# Designing a minibinder for a Bifidobacterium nucleotidyltransferase

The target is a nucleotidyltransferase from Bifidobacterium.

Target sequence: MKRDEDRTTRVEIPEDITPQQIADIARPIALRHHVNELYLFGSMARGEGRADSDIDFIYQFDDTANPMIDEWALRDDLTSTFGREIDLVKKRYITTELQDRLAEMQRVIFVNSITSKPMFRIV

Starting binder: HPSYREIAVSILREAIERNPDDPELPGLAERVIEAYERVAARRPGNPVAYFVFVQQLEDAAEEEDPAAAFRYFLDRVR

Predicted structure:
Amino acid sequence: MKRDEDRTTRVEIPEDITPQQIADIARPIALRHHVNELYLFGSMARGEGRADSDIDFIYQFDDTANPMIDEWALRDDLTSTFGREIDLVKKRYITTELQDRLAEMQRVIFVNSITSKPMFRIV
Amino acid sequence: HPSYREIAVSILREAIERNPDDPELPGLAERVIEAYERVAARRPGNPVAYFVFVQQLEDAAEEEDPAAAFRYFLDRVR
Repeated sequence: MKRDEDRTTRVEIPEDITPQQIADIARPIALRHHVNELYLFGSMARGEGRADSDIDFIYQFDDTANPMIDEWALRDDLTSTFGREIDLVKKRYITTELQDRLAEMQRVIFVNSITSKPMFRIV
Repeated sequence: HPSYREIAVSILREAIERNPDDPELPGLAERVIEAYERVAARRPGNPVAYFVFVQQLEDAAEEEDPAAAFRYFLDRVR
């Protein structure tokens, strides 16, 4: 039988999605949202993800973005596309040039654990 | 070092201190902490999620009108 209601073209998301597959899907979405750097990190970047694993990205907007609005729009688009929890970490928290409260967040053991492990560059 | 909840409380306290005449901020701060507790309960053992919560809260607290920014944040955070 037919599926002919208001079906739109949709990307199929495999349960065992690979880092390269994530990258190929996320890249056009990120570029549409004014992102000029995007990295996959965490279990999905290491090939250790499960079908219900979050997808974790580090990102940076180009100079044309409205950061507050565009971050939520990017999150919504990635979430609806992958059907998973999406975590977006700003690249600036990874650099050592931030001070005060952001330096405290940078020194949280979590940030150091990110920078000591491989990431998968998408954009 | 401080827990992510402690960092969120610090951000909210500073926003209230910078805006002492805003009657909405104390109630909004309570709602933000309740949202943190829901995220922590729904995503246990997930420091990435907690980091992102604090990152988004910091962005909202830096806005010209933090009460409006906190309402925007609360409408979107799960």

All structures and outcomes here come from computer prediction, and real binding may differ.

## I11L/E14R/V48T

Binder I11 and E14 make no lasting target contact, while V48 rests against target F41, D87 and F110. What does I11L/E14R/V48T do to binding?

Predicted binding strengthens, and this candidate becomes the parent sequence. T48 keeps the same neighbours, and L11 and R14 stay off the interface. A hydroxyl may suit this partly polar patch, but no mutation can be credited alone.

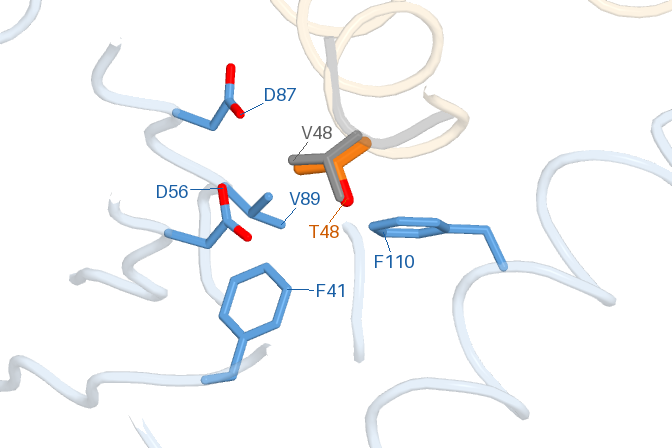
V48T near target F41, D87 and F110, with the old side chain gray, the new one orange and target residues blue. Each close-up shows one of several predicted models, with close polar atoms joined by dashes; the description keeps to bonds found in a majority of the models.

## Q56Y/D59E/Y72I

Binder Q56 hydrogen-bonds to target E71 and touches W72, D59 engages target K90, R92 and Y93, and Y72 lies against target M68, I69 and W72. Would Q56Y/D59E/Y72I outcompete the parent sequence?

No, it is predicted to lose badly. Y56 and E59 make polar contacts, but I72 leaves the interface, and binder Q55 loses its hydrogen bonds to the backbone of target L88 and K90. Either loss could matter.

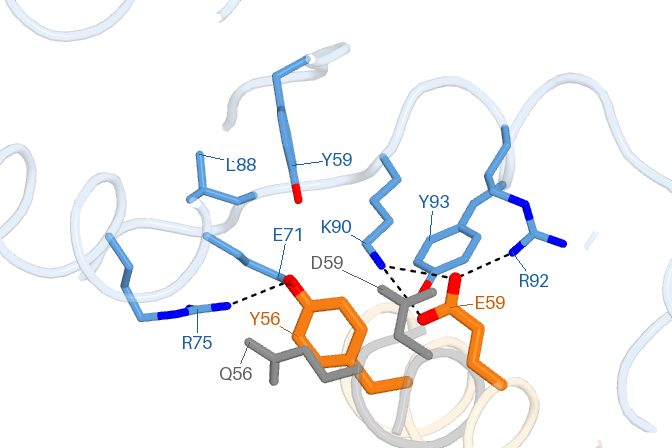
Q56Y and D59E near target E71, R75, K90, R92 and Y93.

## Y4H/Q56H/Y72L

Binder Y4 hydrogen-bonds to the backbone of target Q106, Q56 bonds to target E71, and Y72 covers target M68, I69 and W72. Should Y4H/Q56H/Y72L bind worse than the parent sequence?

Yes, far worse in the model. No reliable bound arrangement emerges, so the new contacts are unknown. Replacing two interface tyrosines may remove too much contact surface.

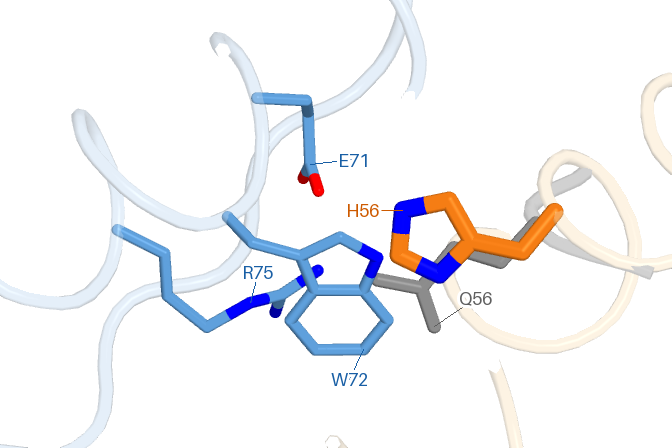
Q56H near target E71, W72 and R75.

## P47E

Binder P47, in helix 3, only grazes target F110. How does P47E fare?

Predicted binding improves, and P47E joins the parent sequence. E47 lies against F110 and hydrogen-bonds to target Q106, which binder H1 now also touches. Glutamate probably helps by offering both a carbon stem for the ring and a polar tip for the amide.

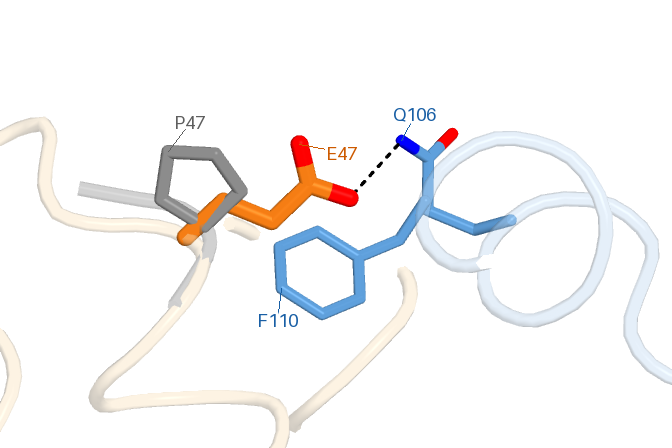
P47E beside target Q106 and F110.

## G27A

Binder G27, in helix 2, has no stable target contact. What consequence does G27A have?

Predicted binding becomes much weaker. A27 stays off the interface too, though binder D59 fits less closely against target K90 and Y93. The added methyl might disturb the binder's fold.

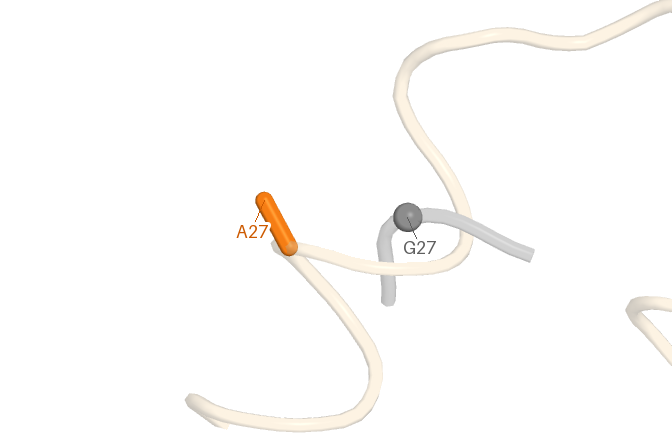
G27A, with no target residue close enough to draw.

## E47L/A49S/F73A

Binder E47 contacts target Q106 and F110, A49 brushes target D87, and F73 leans on target W72. Would E47L/A49S/F73A beat the parent sequence?

No, it is expected to fall far behind. L47 keeps F110 but cannot hydrogen-bond to Q106, S49 makes only glancing contacts, and A73 no longer reaches W72. The lost bond and lost ring are both plausible causes.

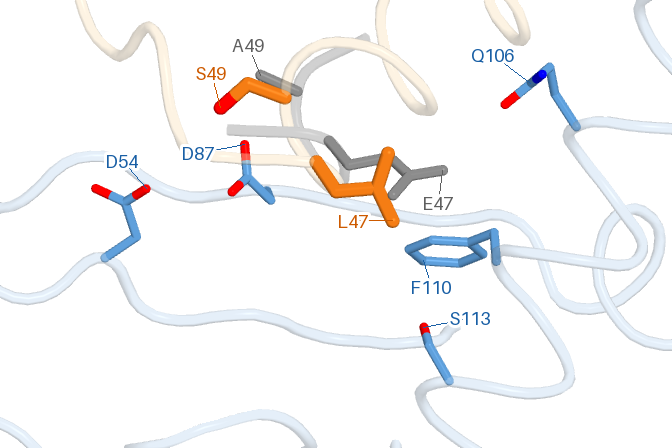
E47L and A49S near target D54, D87, Q106 and F110.

## R42E/E58K/R76M

Binder R42 forms a salt bridge with target E85, E58 pairs with target R107 and touches Y93, and R76 rests on target W72. Should R42E/E58K/R76M weaken binding?

Yes, greatly, by prediction. M76 still meets W72, but both salt bridges vanish, K58 touches target L98 instead, and the binder shifts. The reversed charges probably suit their former partners poorly.

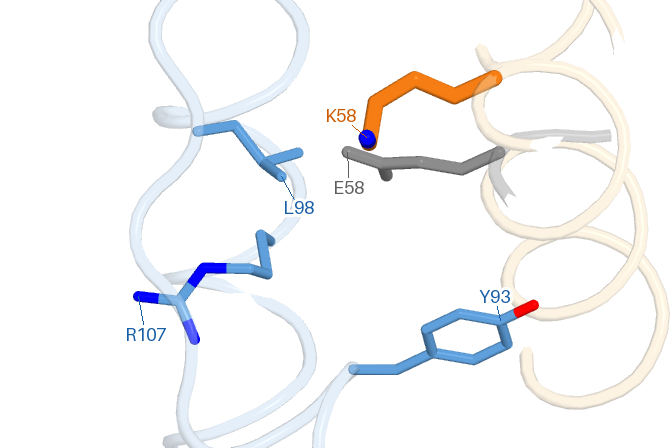
E58K near target Y93, L98 and R107.

## L12A

Binder L12, in helix 1, does not steadily touch the target. How does L12A turn out?

Predicted binding is impaired. A12 makes no contact either, but binder H1 and I7 lose target Q106 and E104, respectively. The leucine may help hold helix 1 in place.

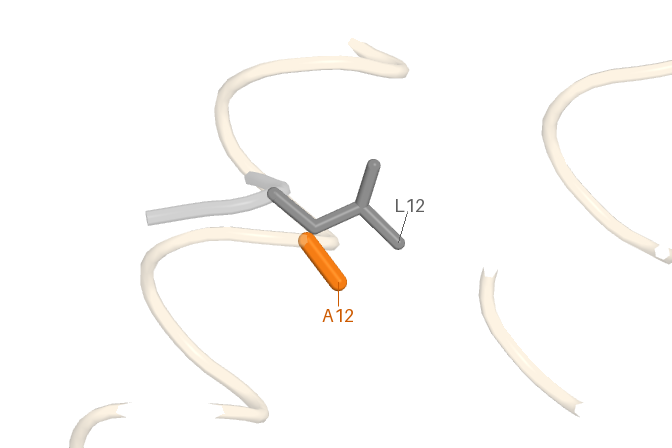
L12A, with no target residue in drawing range.

## Y36Q

Binder Y36, in helix 2, sits off the interface. What does Y36Q do to binding?

Computed binding weakens. Q36 also stays clear of the target, and the small contact changes elsewhere do not explain the result.

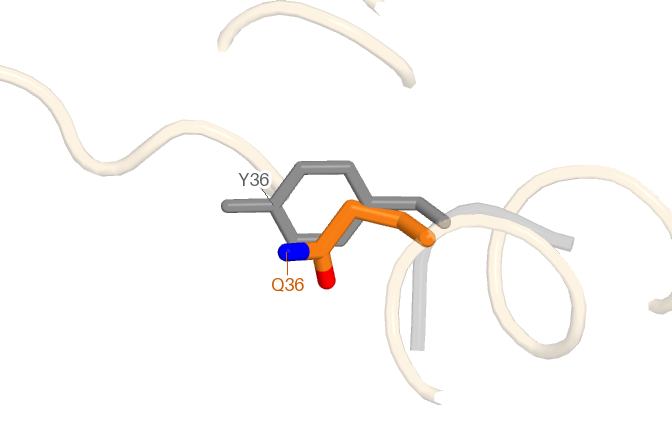
Y36Q, with no target residue near enough to show.

## D22A/A41R/E58N

Binder D22 and A41 lack lasting target contacts, while E58 meets target Y93 and R107. Would D22A/A41R/E58N outcompete the parent sequence?

Plausibly not; they look evenly matched in the model, and the parent sequence stays. A22 and R41 remain off the interface. N58 gives up the R107 salt bridge but hydrogen-bonds to Y93, which may compensate.

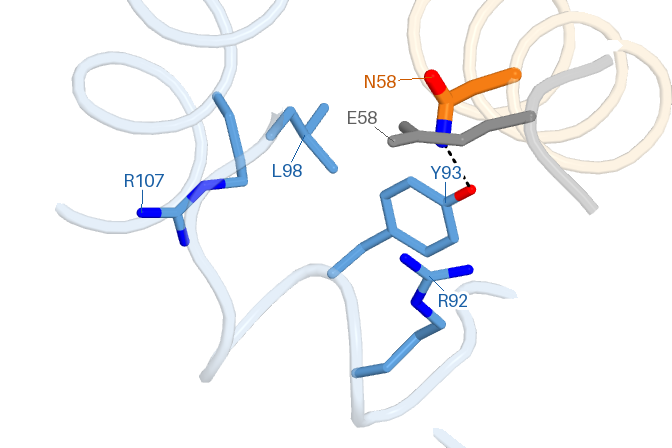
E58N near target R92, Y93, L98 and R107.

## P23T

Binder P23 lies in a loop, with no regular target contact. Should P23T bind worse than the parent sequence?

Yes, it is expected to. T23 gains no partner, and the binder's N-terminal contacts rearrange. Proline's rigidity may help position the adjoining helices.

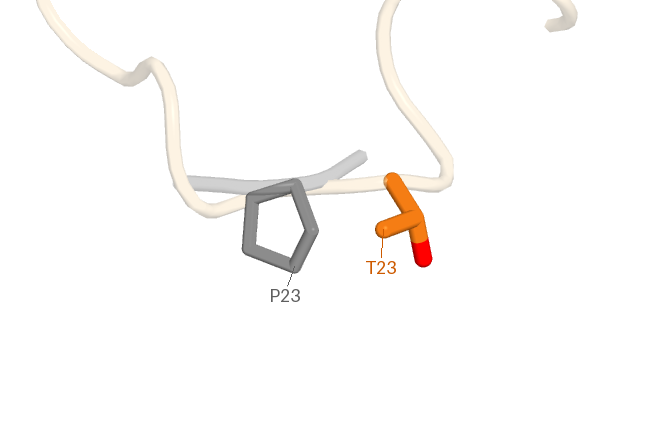
P23T, with no target residue close enough to appear.

## E63I

Binder E63, in the loop after helix 3, touches target M68. What is the outcome of E63I?

Predicted binding is severely impaired. I63 loses M68, and binder I7 and E47 lose contacts farther away. Although hydrophobic, the branched isoleucine may fit this loop poorly.

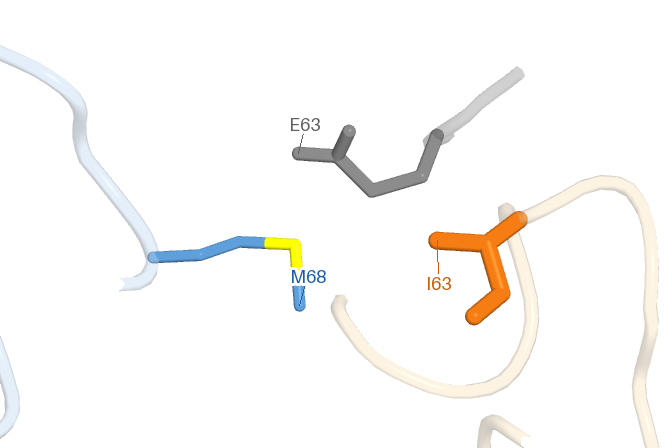
E63I near target M68.

## R43K/Q56E/F73L

Binder R43 forms salt bridges with target D54, E85 and D87, Q56 bonds to target E71, and F73 contacts target W72. What follows from R43K/Q56E/F73L?

Modelled binding becomes weaker. K43 misses D87, perhaps for lack of arginine's broad charged head. E56 pairs with target R75 but sits near the like-charged E71, and L73 only skims W72. Their separate effects are unknown.

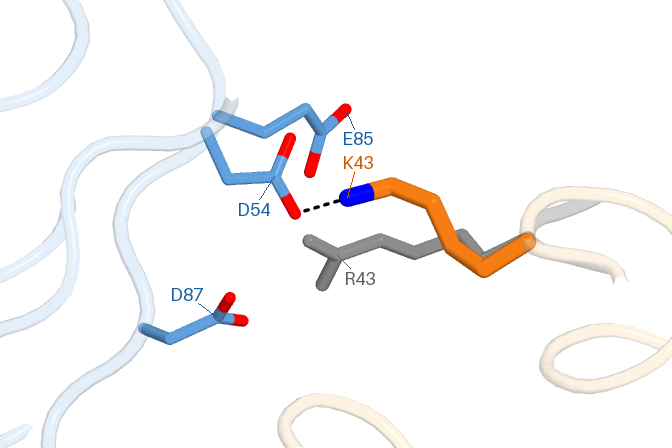
R43K near target D54, E85 and D87.

## R42W

Binder R42 pairs its positive charge with target E85. Would R42W outcompete the parent sequence?

No, it is predicted to lose by a wide margin. W42 hardly reaches E85, and binder T48 loses target F41. A neutral ring apparently cannot replace the salt bridge.

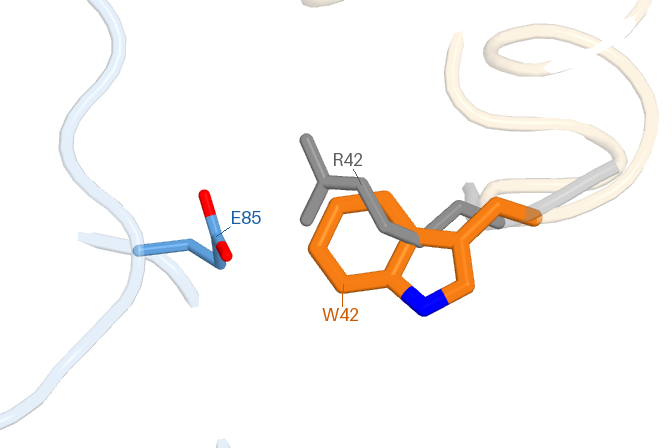
R42W near target E85.

## E47I/A49Q/F51W

Binder E47 meets target Q106 and F110, A49 grazes target D87, and F51 nestles among target V89, Y93, R107, F110 and V111. Should E47I/A49Q/F51W bind worse than the parent sequence?

Yes, it is expected to bind much worse. I47 loses both partners, Q49 still only grazes D87, and W51 trades V89 and V111 for target L98. Tryptophan may be too large here, though the loss at position 47 could also be responsible.

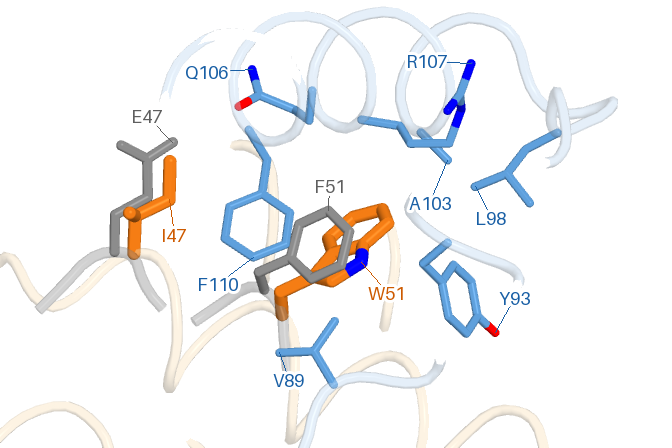
F51W and E47I near target V89, Y93, L98, Q106, R107 and F110.

## R76L

Binder R76, in helix 4, lies against target W72. How does R76L fare?

Predicted binding drops sharply. L76 still touches W72, and its backbone hydrogen-bonds to target R75. Arginine may offer the ring a cation–π attraction that neither leucine nor the earlier methionine can supply.

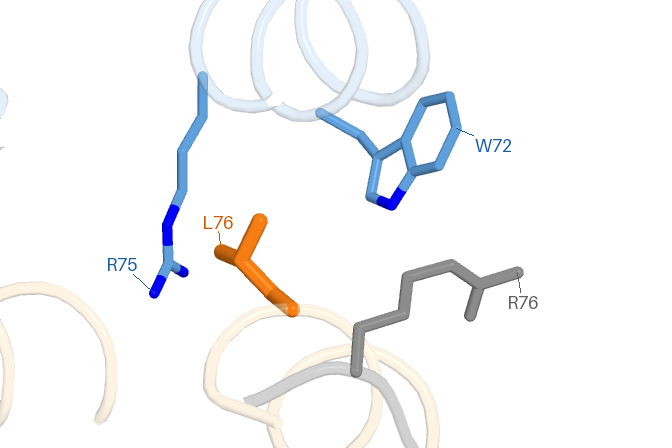
R76L beside target W72 and R75.

## I7L

Binder I7, in helix 1, sits against target E104 and R107. What consequence does I7L have?

Computed binding becomes far weaker. L7 keeps R107 but trades E104 for target A103, while binder D59 loosens against target K90 and Y93. The two side chains are equally large, so shape is the likely issue.

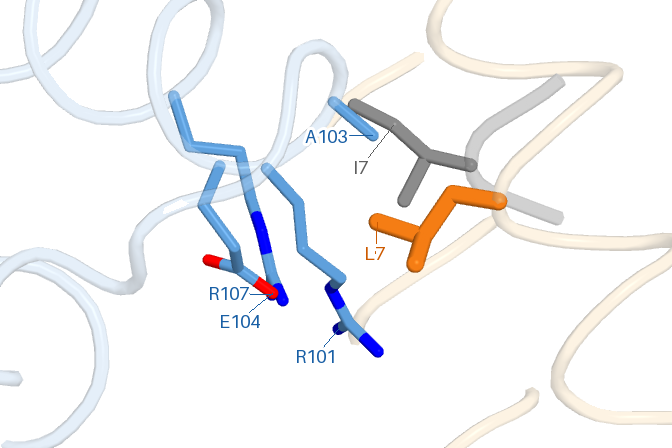
I7L near target A103, E104 and R107.

## E62Q

Binder E62, in helix 3, forms a salt bridge with target R92. Would E62Q beat the parent sequence?

No, it is predicted to lose. Q62 has a similar shape but makes only faint contact with R92, suggesting that the negative charge matters.

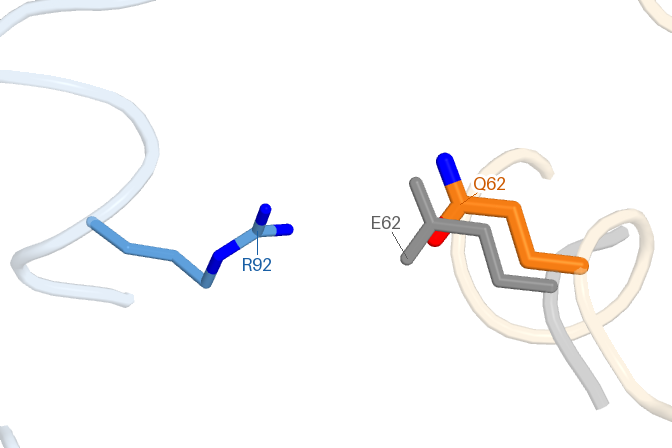
E62Q near target R92.

## What this target wants

The best design carries I11L/E14R/P47E/V48T and is predicted to bind far better than the starting binder.

Final sequence: HPSYREIAVSLLRRAIERNPDDPELPGLAERVIEAYERVAARRPGNETAYFVFVQQLEDAAEEEDPAAAFRYFLDRVR

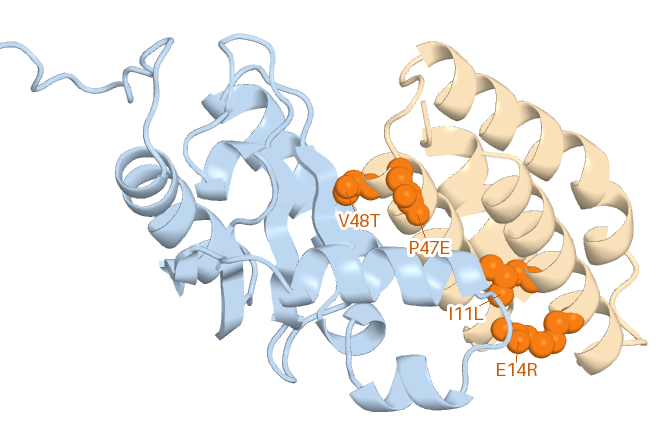
The final complex, with the target pale blue, the binder pale orange and side chains that differ from the start as orange spheres.

The predictions favor complementary charges: binder R42 and R43 against the target's acidic D54, E85 and D87, and binder D59 and E62 against target K90 and R92. Position 58 appears to accept glutamate or asparagine.

Along helix 3, the favored design places F51 in the largely hydrophobic patch of target V89, Y93, F110 and V111, with T48 alongside. Polar side chains flank it: binder E47 bonds to target Q106, Q55 to the backbone of target L88 and K90, and Q56 to target E71. At the edges, binder Y72, F73 and R76 gather around target W72, E63 meets target M68, and Y4 and I7 contact the target stretch from E104 to R107.

The predictions argue against replacing charged contact residues with hydrophobic ones, reversing paired charges or shrinking interface aromatics, though the last two appear only in combined mutations. They also favor keeping binder L12, P23, G27 and Y36, which may support the fold without touching the target.